The target was peroxiredoxin Bcp from Xanthomonas campestris pv. campestris, a thiol-dependent enzyme that reduces peroxides.

Target sequence: MTDAVLELPAATFDLPLSLSGGTQTTLRAHAGHWLVIYFYPKDSTPGCTTEGLDFNALLPEFDKAGAKILGVSRDSVKSHDNFCAKQGFAFPLVSDGDEALCRAFDVIKEKNMYGKQVLGIERSTFLLSPEGQVVQAWRKVKVAGHADAVLAALKAHAKQ

Starting sequence of the 71-residue, three-helix minibinder: GSKEERRRFLKLIFDFLLEVKSKDLAIEVMEEIEKVFDLDDEEEEEEYFELEMLFDYILDKIDKAEEEANQ

Co-folded model of the target and the binder:
Amino acid sequence: MTDAVLELPAATFDLPLSLSGGTQTTLRAHAGHWLVIYFYPKDSTPGCTTEGLDFNALLPEFDKAGAKILGVSRDSVKSHDNFCAKQGFAFPLVSDGDEALCRAFDVIKEKNMYGKQVLGIERSTFLLSPEGQVVQAWRKVKVAGHADAVLAALKAHAKQ
Amino acid sequence: GSKEERRRFLKLIFDFLLEVKSKDLAIEVMEEIEKVFDLDDEEEEEEYFELEMLFDYILDKIDKAEEEANQ
Repeated sequence: MTDAVLELPAATFDLPLSLSGGTQTTLRAHAGHWLVIYFYPKDSTPGCTTEGLDFNALLPEFDKAGAKILGVSRDSVKSHDNFCAKQGFAFPLVSDGDEALCRAFDVIKEKNMYGKQVLGIERSTFLLSPEGQVVQAWRKVKVAGHADAVLAALKAHAKQ
Repeated sequence: GSKEERRRFLKLIFDFLLEVKSKDLAIEVMEEIEKVFDLDDEEEEEEYFELEMLFDYILDKIDKAEEEANQ
């Protein structure tokens, strides 16, 4: 049983989202499809690379189940382009430099590390229905096995 | 124990990376550090998540330094 329903601010669906490849989208433009949105700390780091590769390897299964995937970090479009090119990701990455999307999903967290206050993205994933409702959320994500777990959850929700 | 020694060592590494400001070195170090954590263990994984946030901080500082050099 999941209890991870999140109510998004209505304005969130019209936020302009800058993508790898230099195009834009919105969450509203994904209506009619399932949508997996995963948030990760920083391009080209080991955990973020593994997570992206795991989702990319399963992308045909996500497509078959009627889902699109967006990866989100605060890195620039240029950084995303380099990351996608190096790793071969076939899904887009969102550049959320102003943190508007991150804040809507409440994934910016503060930690006290070695006497420093550090703000960053807590690795998270959200599954949105074709109607735009968040039907499942994963916070403090453990990368190992995660993409498979998200795919399984998508399939369960799509069967109703 | 050995976890306390690891945290001390990691702090020295992070201070070093902030001084050197090499993105390639920071990423290489991050790759090696991941290998010393047992990510199937909950305590180890939680500490590693905290380290990911600190590496994000280091890499952001390096990115900002590169931007300033290019102005």

The site comprised target residues Pro41 to Gly47, the loop residues Arg74 and Asp75, the strands and loops from Lys109 to Arg123, and the loop from Lys140 to Lys142. All structures were predicted, and the binding outcomes were computed from their interfaces rather than measured. Each step modified the best design so far, called the current lead, and was compared with it.

## Step 1

With L10I, M30Q and L51I, the binder's engagement with the target was predicted to be about the same. These substitutions, one in each helix, left it without a reliably modelled binding mode, as was also true of the starting design. They were not retained.

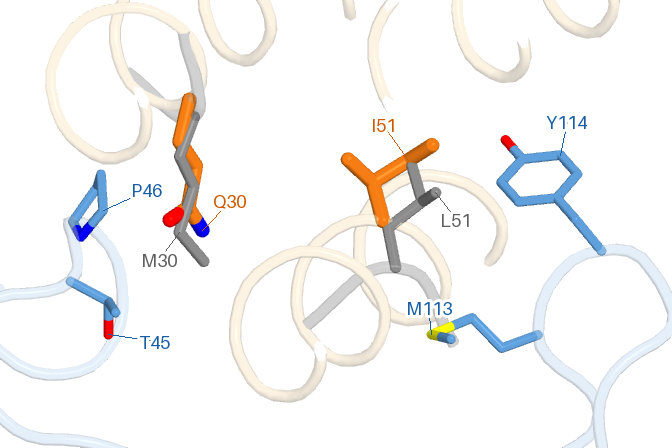
Binder substitutions M30Q and L51I with target Thr45, Pro46, Met113 and Tyr114, showing old side chains in gray, new ones in orange and target residues in blue. These views use one predicted model apiece and draw its polar contacts as dashes; only those that persist from model to model count as bonds in the text.

## Step 2

For this binder, E46W, L51F and D56E were computed to be binding-neutral. Adding aromatic rings to helix 3 and lengthening the acid at position 56 left its placement on the target uncertain. The starting design remained the current lead.

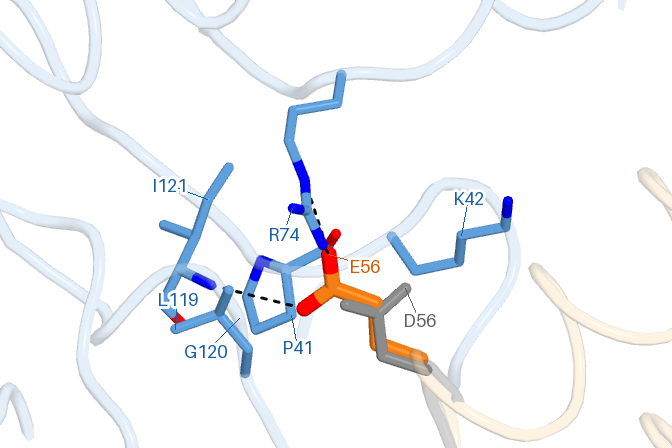
Binder substitution D56E with target Pro41, Lys42, Arg74 and Leu119 to Ile121.

## Step 3

Against the current lead, M30Q and L59I tied on predicted binding. These changes in helices 2 and 3 again gave no complex dependable enough to interpret, and were set aside.

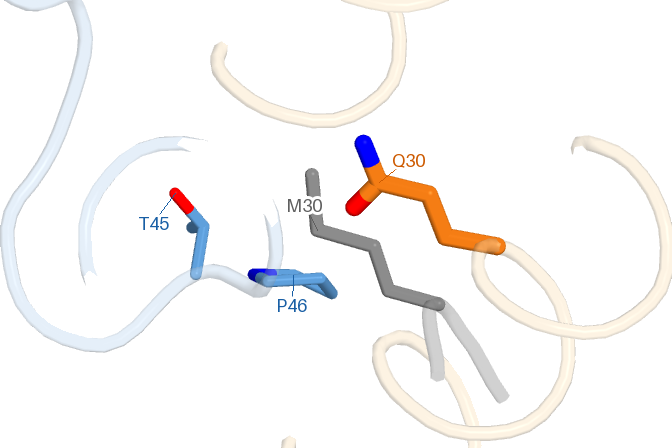
Binder substitution M30Q with target Thr45 and Pro46.

## Step 4

When L10I, D56A and D63E were applied, predicted binding rose sharply, and a well-defined complex emerged. In binder helix 1, Ile10 lay against target Tyr114. In helix 3, Ala56 sat against target Pro41 and Lys42, while Glu63 formed a salt bridge with that lysine despite the like charge of target Asp75 nearby. Alanine may have allowed a close approach without the cost of burying an acid, and the longer glutamate may have reached the lysine more easily, although neither effect was isolated. This variant became the current lead.

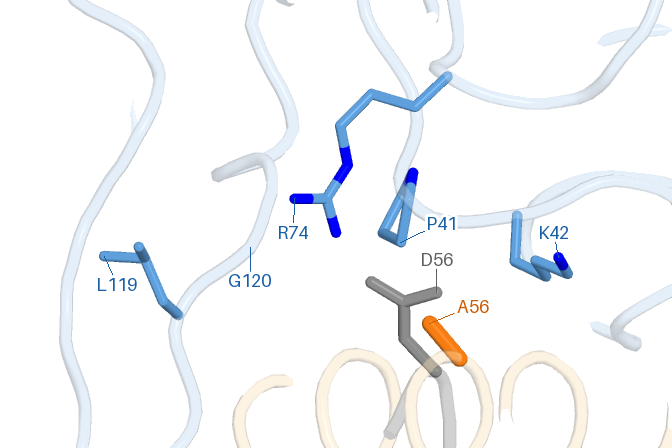
Binder substitution D56A with target Pro41, Lys42, Arg74, Leu119 and Gly120.

## Step 5

In the modelled complex, I27L, M30Q and E44D were slightly affinity-enhancing. In binder helix 2, Ile27 had only grazed target Ser44, whereas Leu27 rested on target Thr45. Binder Gln30 kept methionine's contact with target Pro46 and also reached target Thr45, whose polar side chain may suit an amide. Binder position 44 made no lasting contact with either acid. The closer fit of helix 2 plausibly outweighed the loss of helix 3 contacts with target Tyr114 and Val118, and all three substitutions were carried forward.

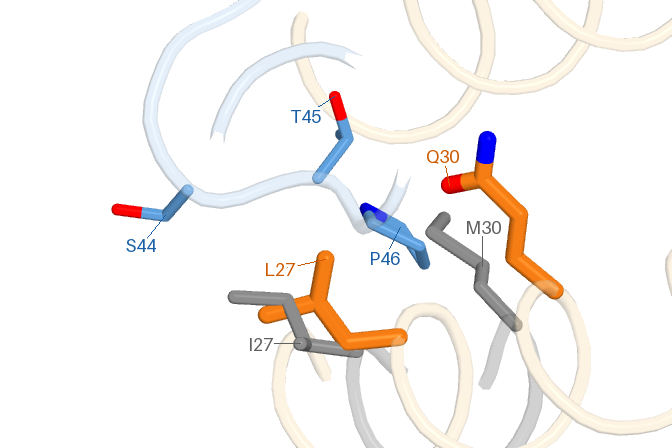
Binder substitutions M30Q and I27L with target Ser44, Thr45 and Pro46.

## Step 6

The set E31K, E32Y and F49D underperformed the current lead in the predictions. Binder Phe49, in helix 3, had covered target Lys140 and Val141; aspartate exchanged this packing for a salt bridge with target Lys142. In helix 2, binder Lys31 kept little of glutamate's contact with target Pro46, and position 32 stayed off the interface. An ion pair may have been poor compensation for the ring's nonpolar surface. The set was discarded.

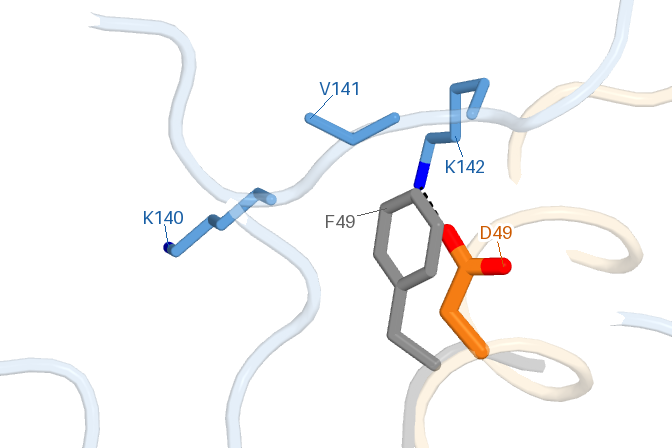
Binder substitution F49D with target Lys140, Val141 and Lys142.

## Step 7

With F14V and L54I, engagement with the target was predicted to be enhanced. In helix 1, binder Val14 touched target Tyr114 and Lys116, where phenylalanine had met only the lysine. In helix 3, binder Ile54 kept leucine's contacts with target Met113 and Tyr114 and added Lys116, which also gained a salt bridge from binder Asp15. The compact, beta-branched side chains may have let this target loop settle against both helices. The variant became the current lead.

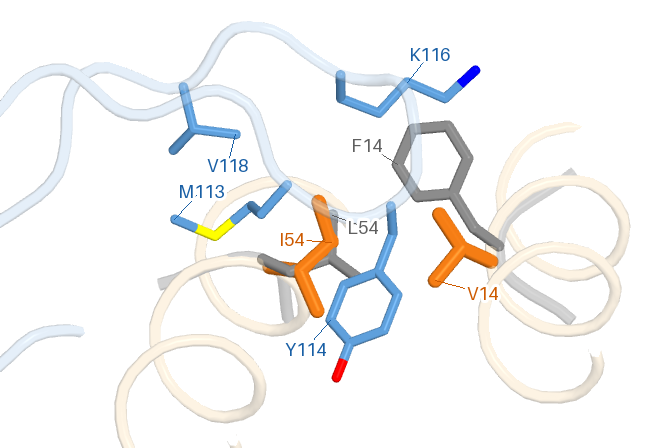
Binder substitutions L54I and F14V with target Met113, Tyr114, Lys116 and Val118.

## Step 8

For this binder, V14L, E31A and L59I hindered predicted binding. Binder Leu14 retained target Tyr114 but lost Lys116, as did binder Ile54 and Tyr57. Binder position 31 remained marginal at target Pro46, and position 59 stayed against target Lys42. The larger residue at binder position 14 was therefore the likeliest cause, perhaps by disturbing the fit around target Lys116. The current lead was kept.

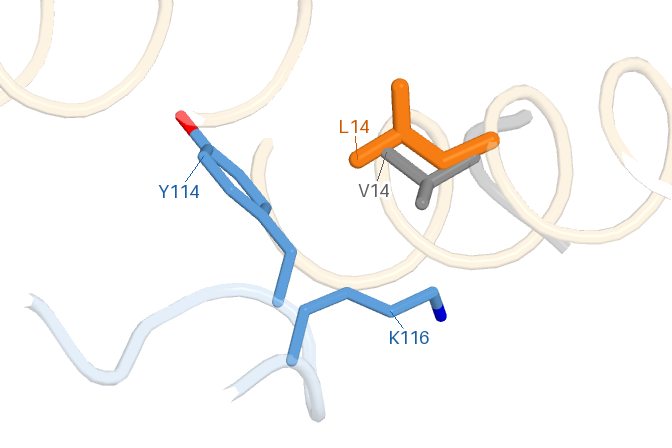
Binder substitution V14L with target Tyr114 and Lys116.

## Step 9

Against the current lead, E45K and I54M were expected to tie on binding. Charge reversal at binder position 45, in helix 3, removed its salt bridge with target Lys142. Binder Met54 preserved isoleucine's contacts and extended to target Val118, while binder Val14 lost target Lys116. Either gains offset losses or neither substitution mattered much. Neither was retained.

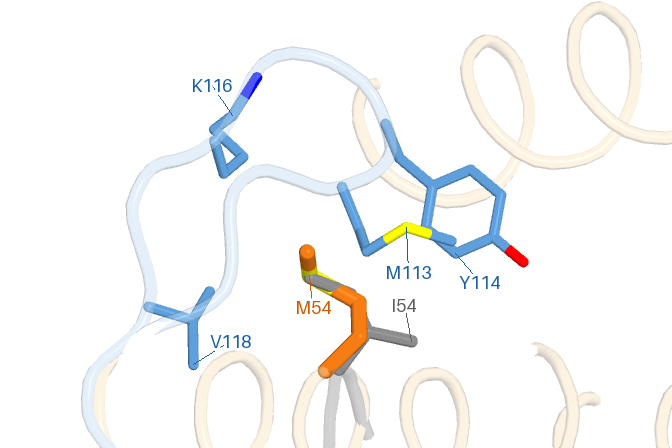
Binder substitution I54M with target Met113, Tyr114, Lys116 and Val118.

## Step 10

When K11M, L18Q and I54F were applied, predicted binding fell steeply. Binder Phe54 touched only target Met113, giving up Tyr114 and Lys116. In helix 1, binder Met11 and Gln18 still met target Tyr114 and Lys116, respectively, but that lysine lost both binder Val14 and its salt bridge with binder Asp15. The rigid ring may have been too bulky here, though the more polar residue at position 18 could also have contributed. The variant was dropped.

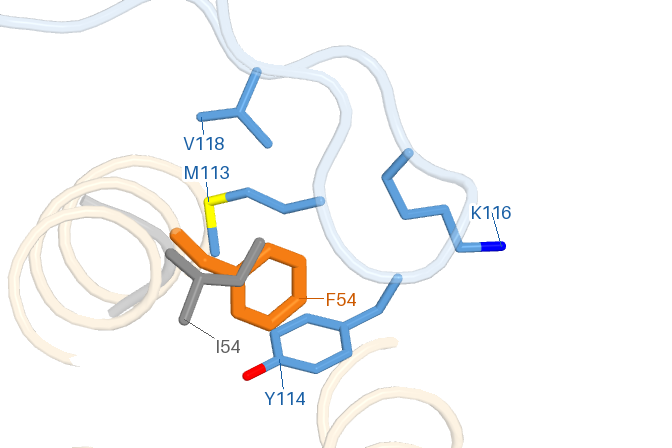
Binder substitution I54F with target Met113, Tyr114, Lys116 and Val118.

## Step 11

In the modelled complex, L51V and A56W were affinity-reducing. Binder Val51 met target Tyr114 more fully than leucine had, and binder Trp56 reached beyond target Pro41 and Lys42 to Arg74 and Val118. However, binder Asp60 lost its salt bridge with target Lys42, and binder Val14 parted from target Lys116. Tryptophan may have made its additional contacts at the expense of the close approach that alanine allowed. The pair was not kept.

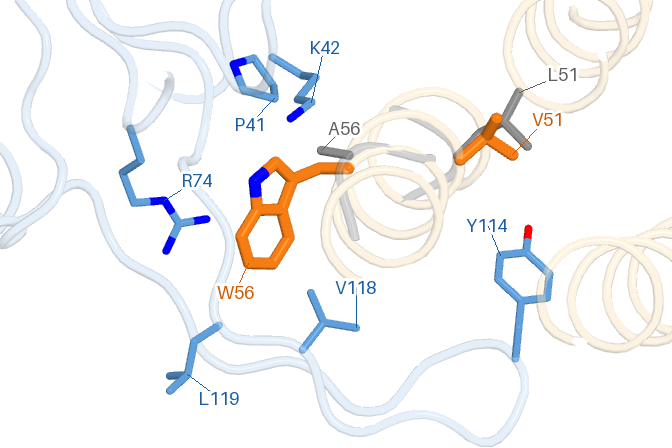
Binder substitutions A56W and L51V with target Pro41, Lys42, Arg74, Tyr114 and Val118.

## Step 12

The set R7M, E31L and E45Y fell short of the current lead in predicted binding. Binder Met7 stayed on target Tyr114, and binder Leu31 made firmer contact with target Pro46. Binder Tyr45 traded the salt bridge with target Lys142 for hydrogen bonds to the backbone of target Lys140 to Lys142. Elsewhere, binder Phe49 lost target Val141 and binder Gln30 lost target Thr45. These mixed changes identified no single cause, and the current lead stood.

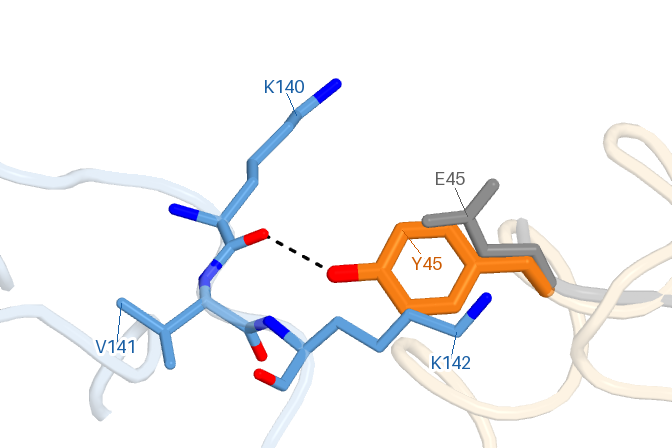
Binder substitution E45Y with target Lys140, Val141 and Lys142.

## Step 13

With A56I and E63N, engagement with the target was predicted to be severely impaired. Binder Asn63 left the interface, forfeiting the salt bridge with target Lys42. Binder Ile56 kept alanine's contacts and reached target Thr45, but binder Leu27 and Gln30 lost that threonine. Crowding at position 56 and the missing charge at position 63 were both plausible causes and could not be separated. Both substitutions were discarded.

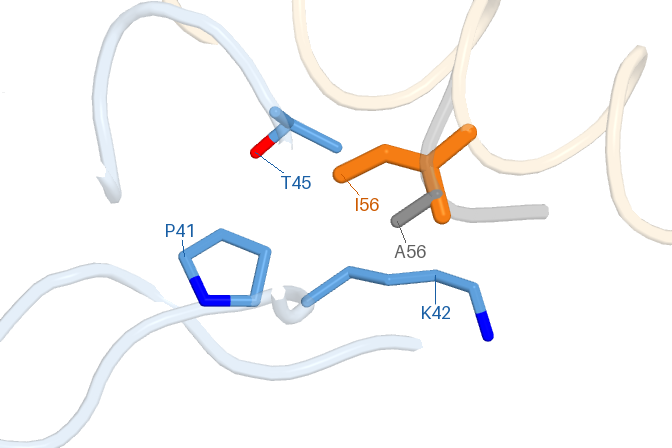
Binder substitution A56I with target Pro41, Lys42 and Thr45.

## Step 14

For this binder, E45D and E50N greatly hindered predicted binding. The direct contacts did not explain the result: binder Asp45 still paired with target Lys142, and binder Asn50 still lay against target Met113. Nearby in helix 3, however, binder Glu46 lost its salt bridges with target Lys111 and Lys140. Shorter side chains and reduced negative charge may have altered how the helix met this lysine-rich surface. The current lead was unchanged.

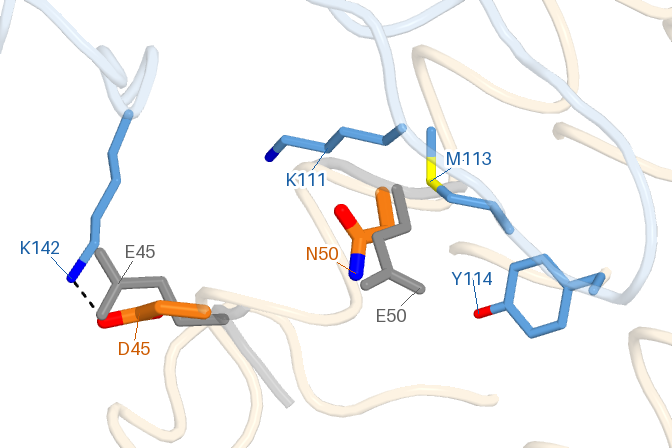
Binder substitutions E50N and E45D with target Lys111, Met113, Tyr114 and Lys142.

## Step 15

Against the current lead, F9A, E31A and E45K tied on computed binding. Binder position 9 had no persistent target contact before or after, and position 31 still only brushed target Pro46. Binder Lys45 gave up the salt bridge with target Lys142, but binder Asp40 formed one instead, suggesting that the acid at position 45 was dispensable. The set was not carried forward.

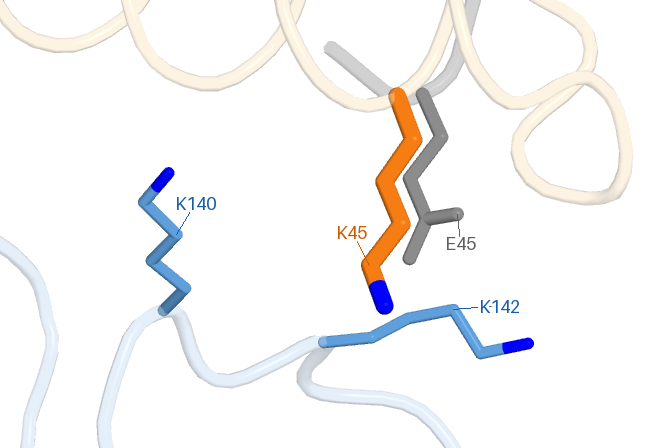
Binder substitution E45K with target Lys140 and Lys142.

## Step 16

When I10L, E45K and I54M were applied, predicted binding stayed flat. Binder Leu10 met target Tyr114 as isoleucine had. Binder Met54 again reached target Val118, and binder Asp40 again took over the salt bridge with target Lys142. This variant differed from that of step 9 only by I10L, and both tied, so either isomer appeared adequate at position 10. By inference, the gain in step 4 owed more to D56A, D63E or both. The current lead was kept.

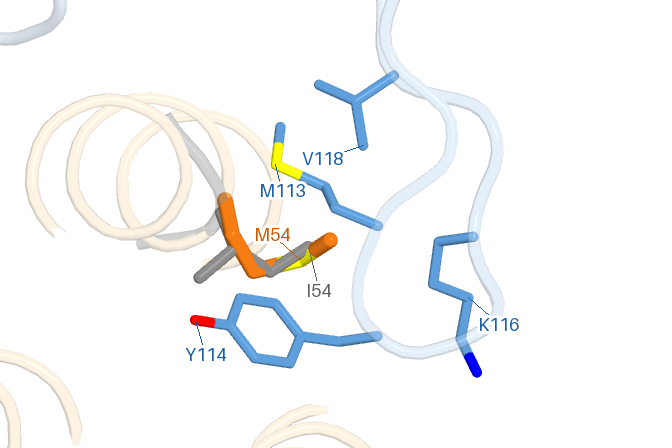
Binder substitution I54M with target Met113, Tyr114, Lys116 and Val118.

## Step 17

In the modelled complex, E31A, M53I and L59V were affinity-neutral. Binder Ile53 preserved methionine's contacts with target Met113 and Gly120 and added Ile121, while binder Val59 remained against target Lys42. Binder Ala31 stayed at the fringe of target Pro46. The two helix 3 positions seemed to tolerate other aliphatic side chains, but the set was not adopted.

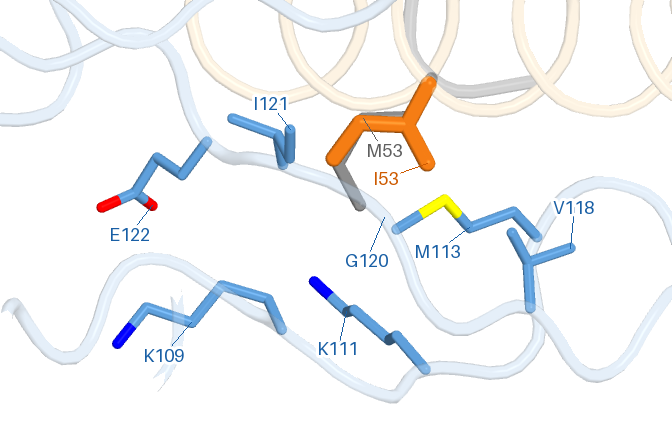
Binder substitution M53I with target Lys111, Met113, Val118 and Gly120 to Glu122.

## Step 18

The set G1S and E45L outperformed the current lead in predicted binding. The binder's first residue stayed clear of the target, making E45L the likelier contributor. Binder Leu45 lay against target Lys142 without glutamate's salt bridge, and binder Glu46 lost its pairing with target Lys111. The contacts alone did not account for the gain, but leucine favors helices and may have suited the hydrocarbon portion of the lysine side chain. Both substitutions were carried forward.

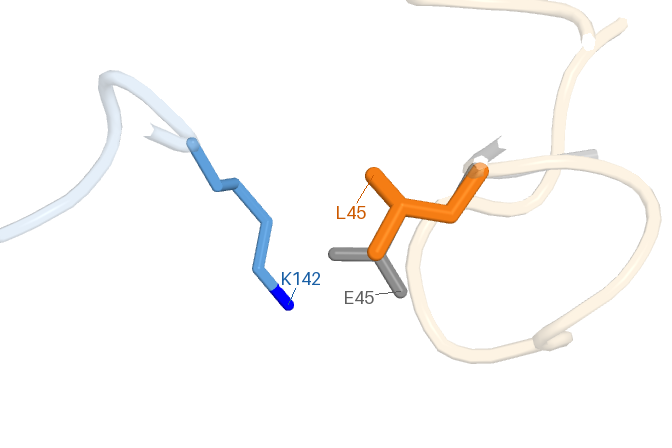
Binder substitution E45L with target Lys142.

## Step 19

With R7F and E46W, engagement with the target was predicted to be impaired. Binder Phe7 added target Met113 to arginine's contact with Tyr114, while binder Trp46 still touched target Lys140 but could not form a salt bridge. Binder Met53 also lost target Met113, and binder Ile54 lost target Lys116. The missing charge pair, disturbance by the rings, or both may have been responsible. The variant was dropped.

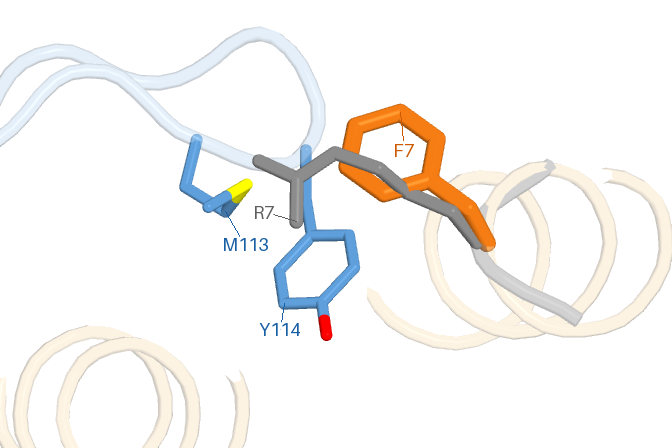
Binder substitution R7F with target Met113 and Tyr114.

## Final design and target preferences

The best design came from step 18 and was predicted to bind far better than the start, with a confidently modelled interface. It carried G1S, L10I, F14V, I27L, M30Q, E44D, E45L, L54I, D56A and D63E.

Final sequence: SSKEERRRFIKLIVDFLLEVKSKDLALEVQEEIEKVFDLDDEEDLEEYFELEMIFAYILDKIEKAEEEANQ

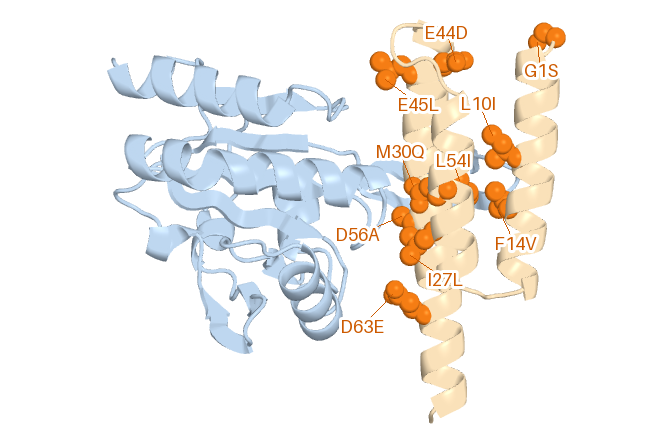
The whole final complex, with the target in pale blue, the binder in pale orange and side chains that differ from the start as orange spheres.

Because substitutions were made in groups, preferences at single positions remained largely inferences. Around target Pro41 and Lys42, the predictions favored a small binder residue, Ala56, with an aliphatic residue at 59 and the acids Asp60 and Glu63 pairing with the lysine. Around target Met113, Tyr114 and Lys116, they favored moderately sized nonpolar binder residues: isoleucine or leucine at 10, valine at 14, and isoleucine or methionine at 53 and 54, supported by the salt bridge from Asp15.

At target Lys140 to Lys142, the favored binder combined nonpolar packing by Leu45 and Phe49 with the charge of Glu46. Binder Glu50 lay against target Met113, binder Glu52 paired with target Arg123, and binder Leu27 and Gln30 together covered target Thr45 and Pro46.

The predictions disfavored binders with an acidic or bulky residue at 56, leucine or phenylalanine at 14, or phenylalanine at 54, as well as sets that replaced Arg7, Phe49 or the acids at 46, 50 and 63. Overall, they favored a close fit with well-placed acids over larger side chains that merely touched more of the target.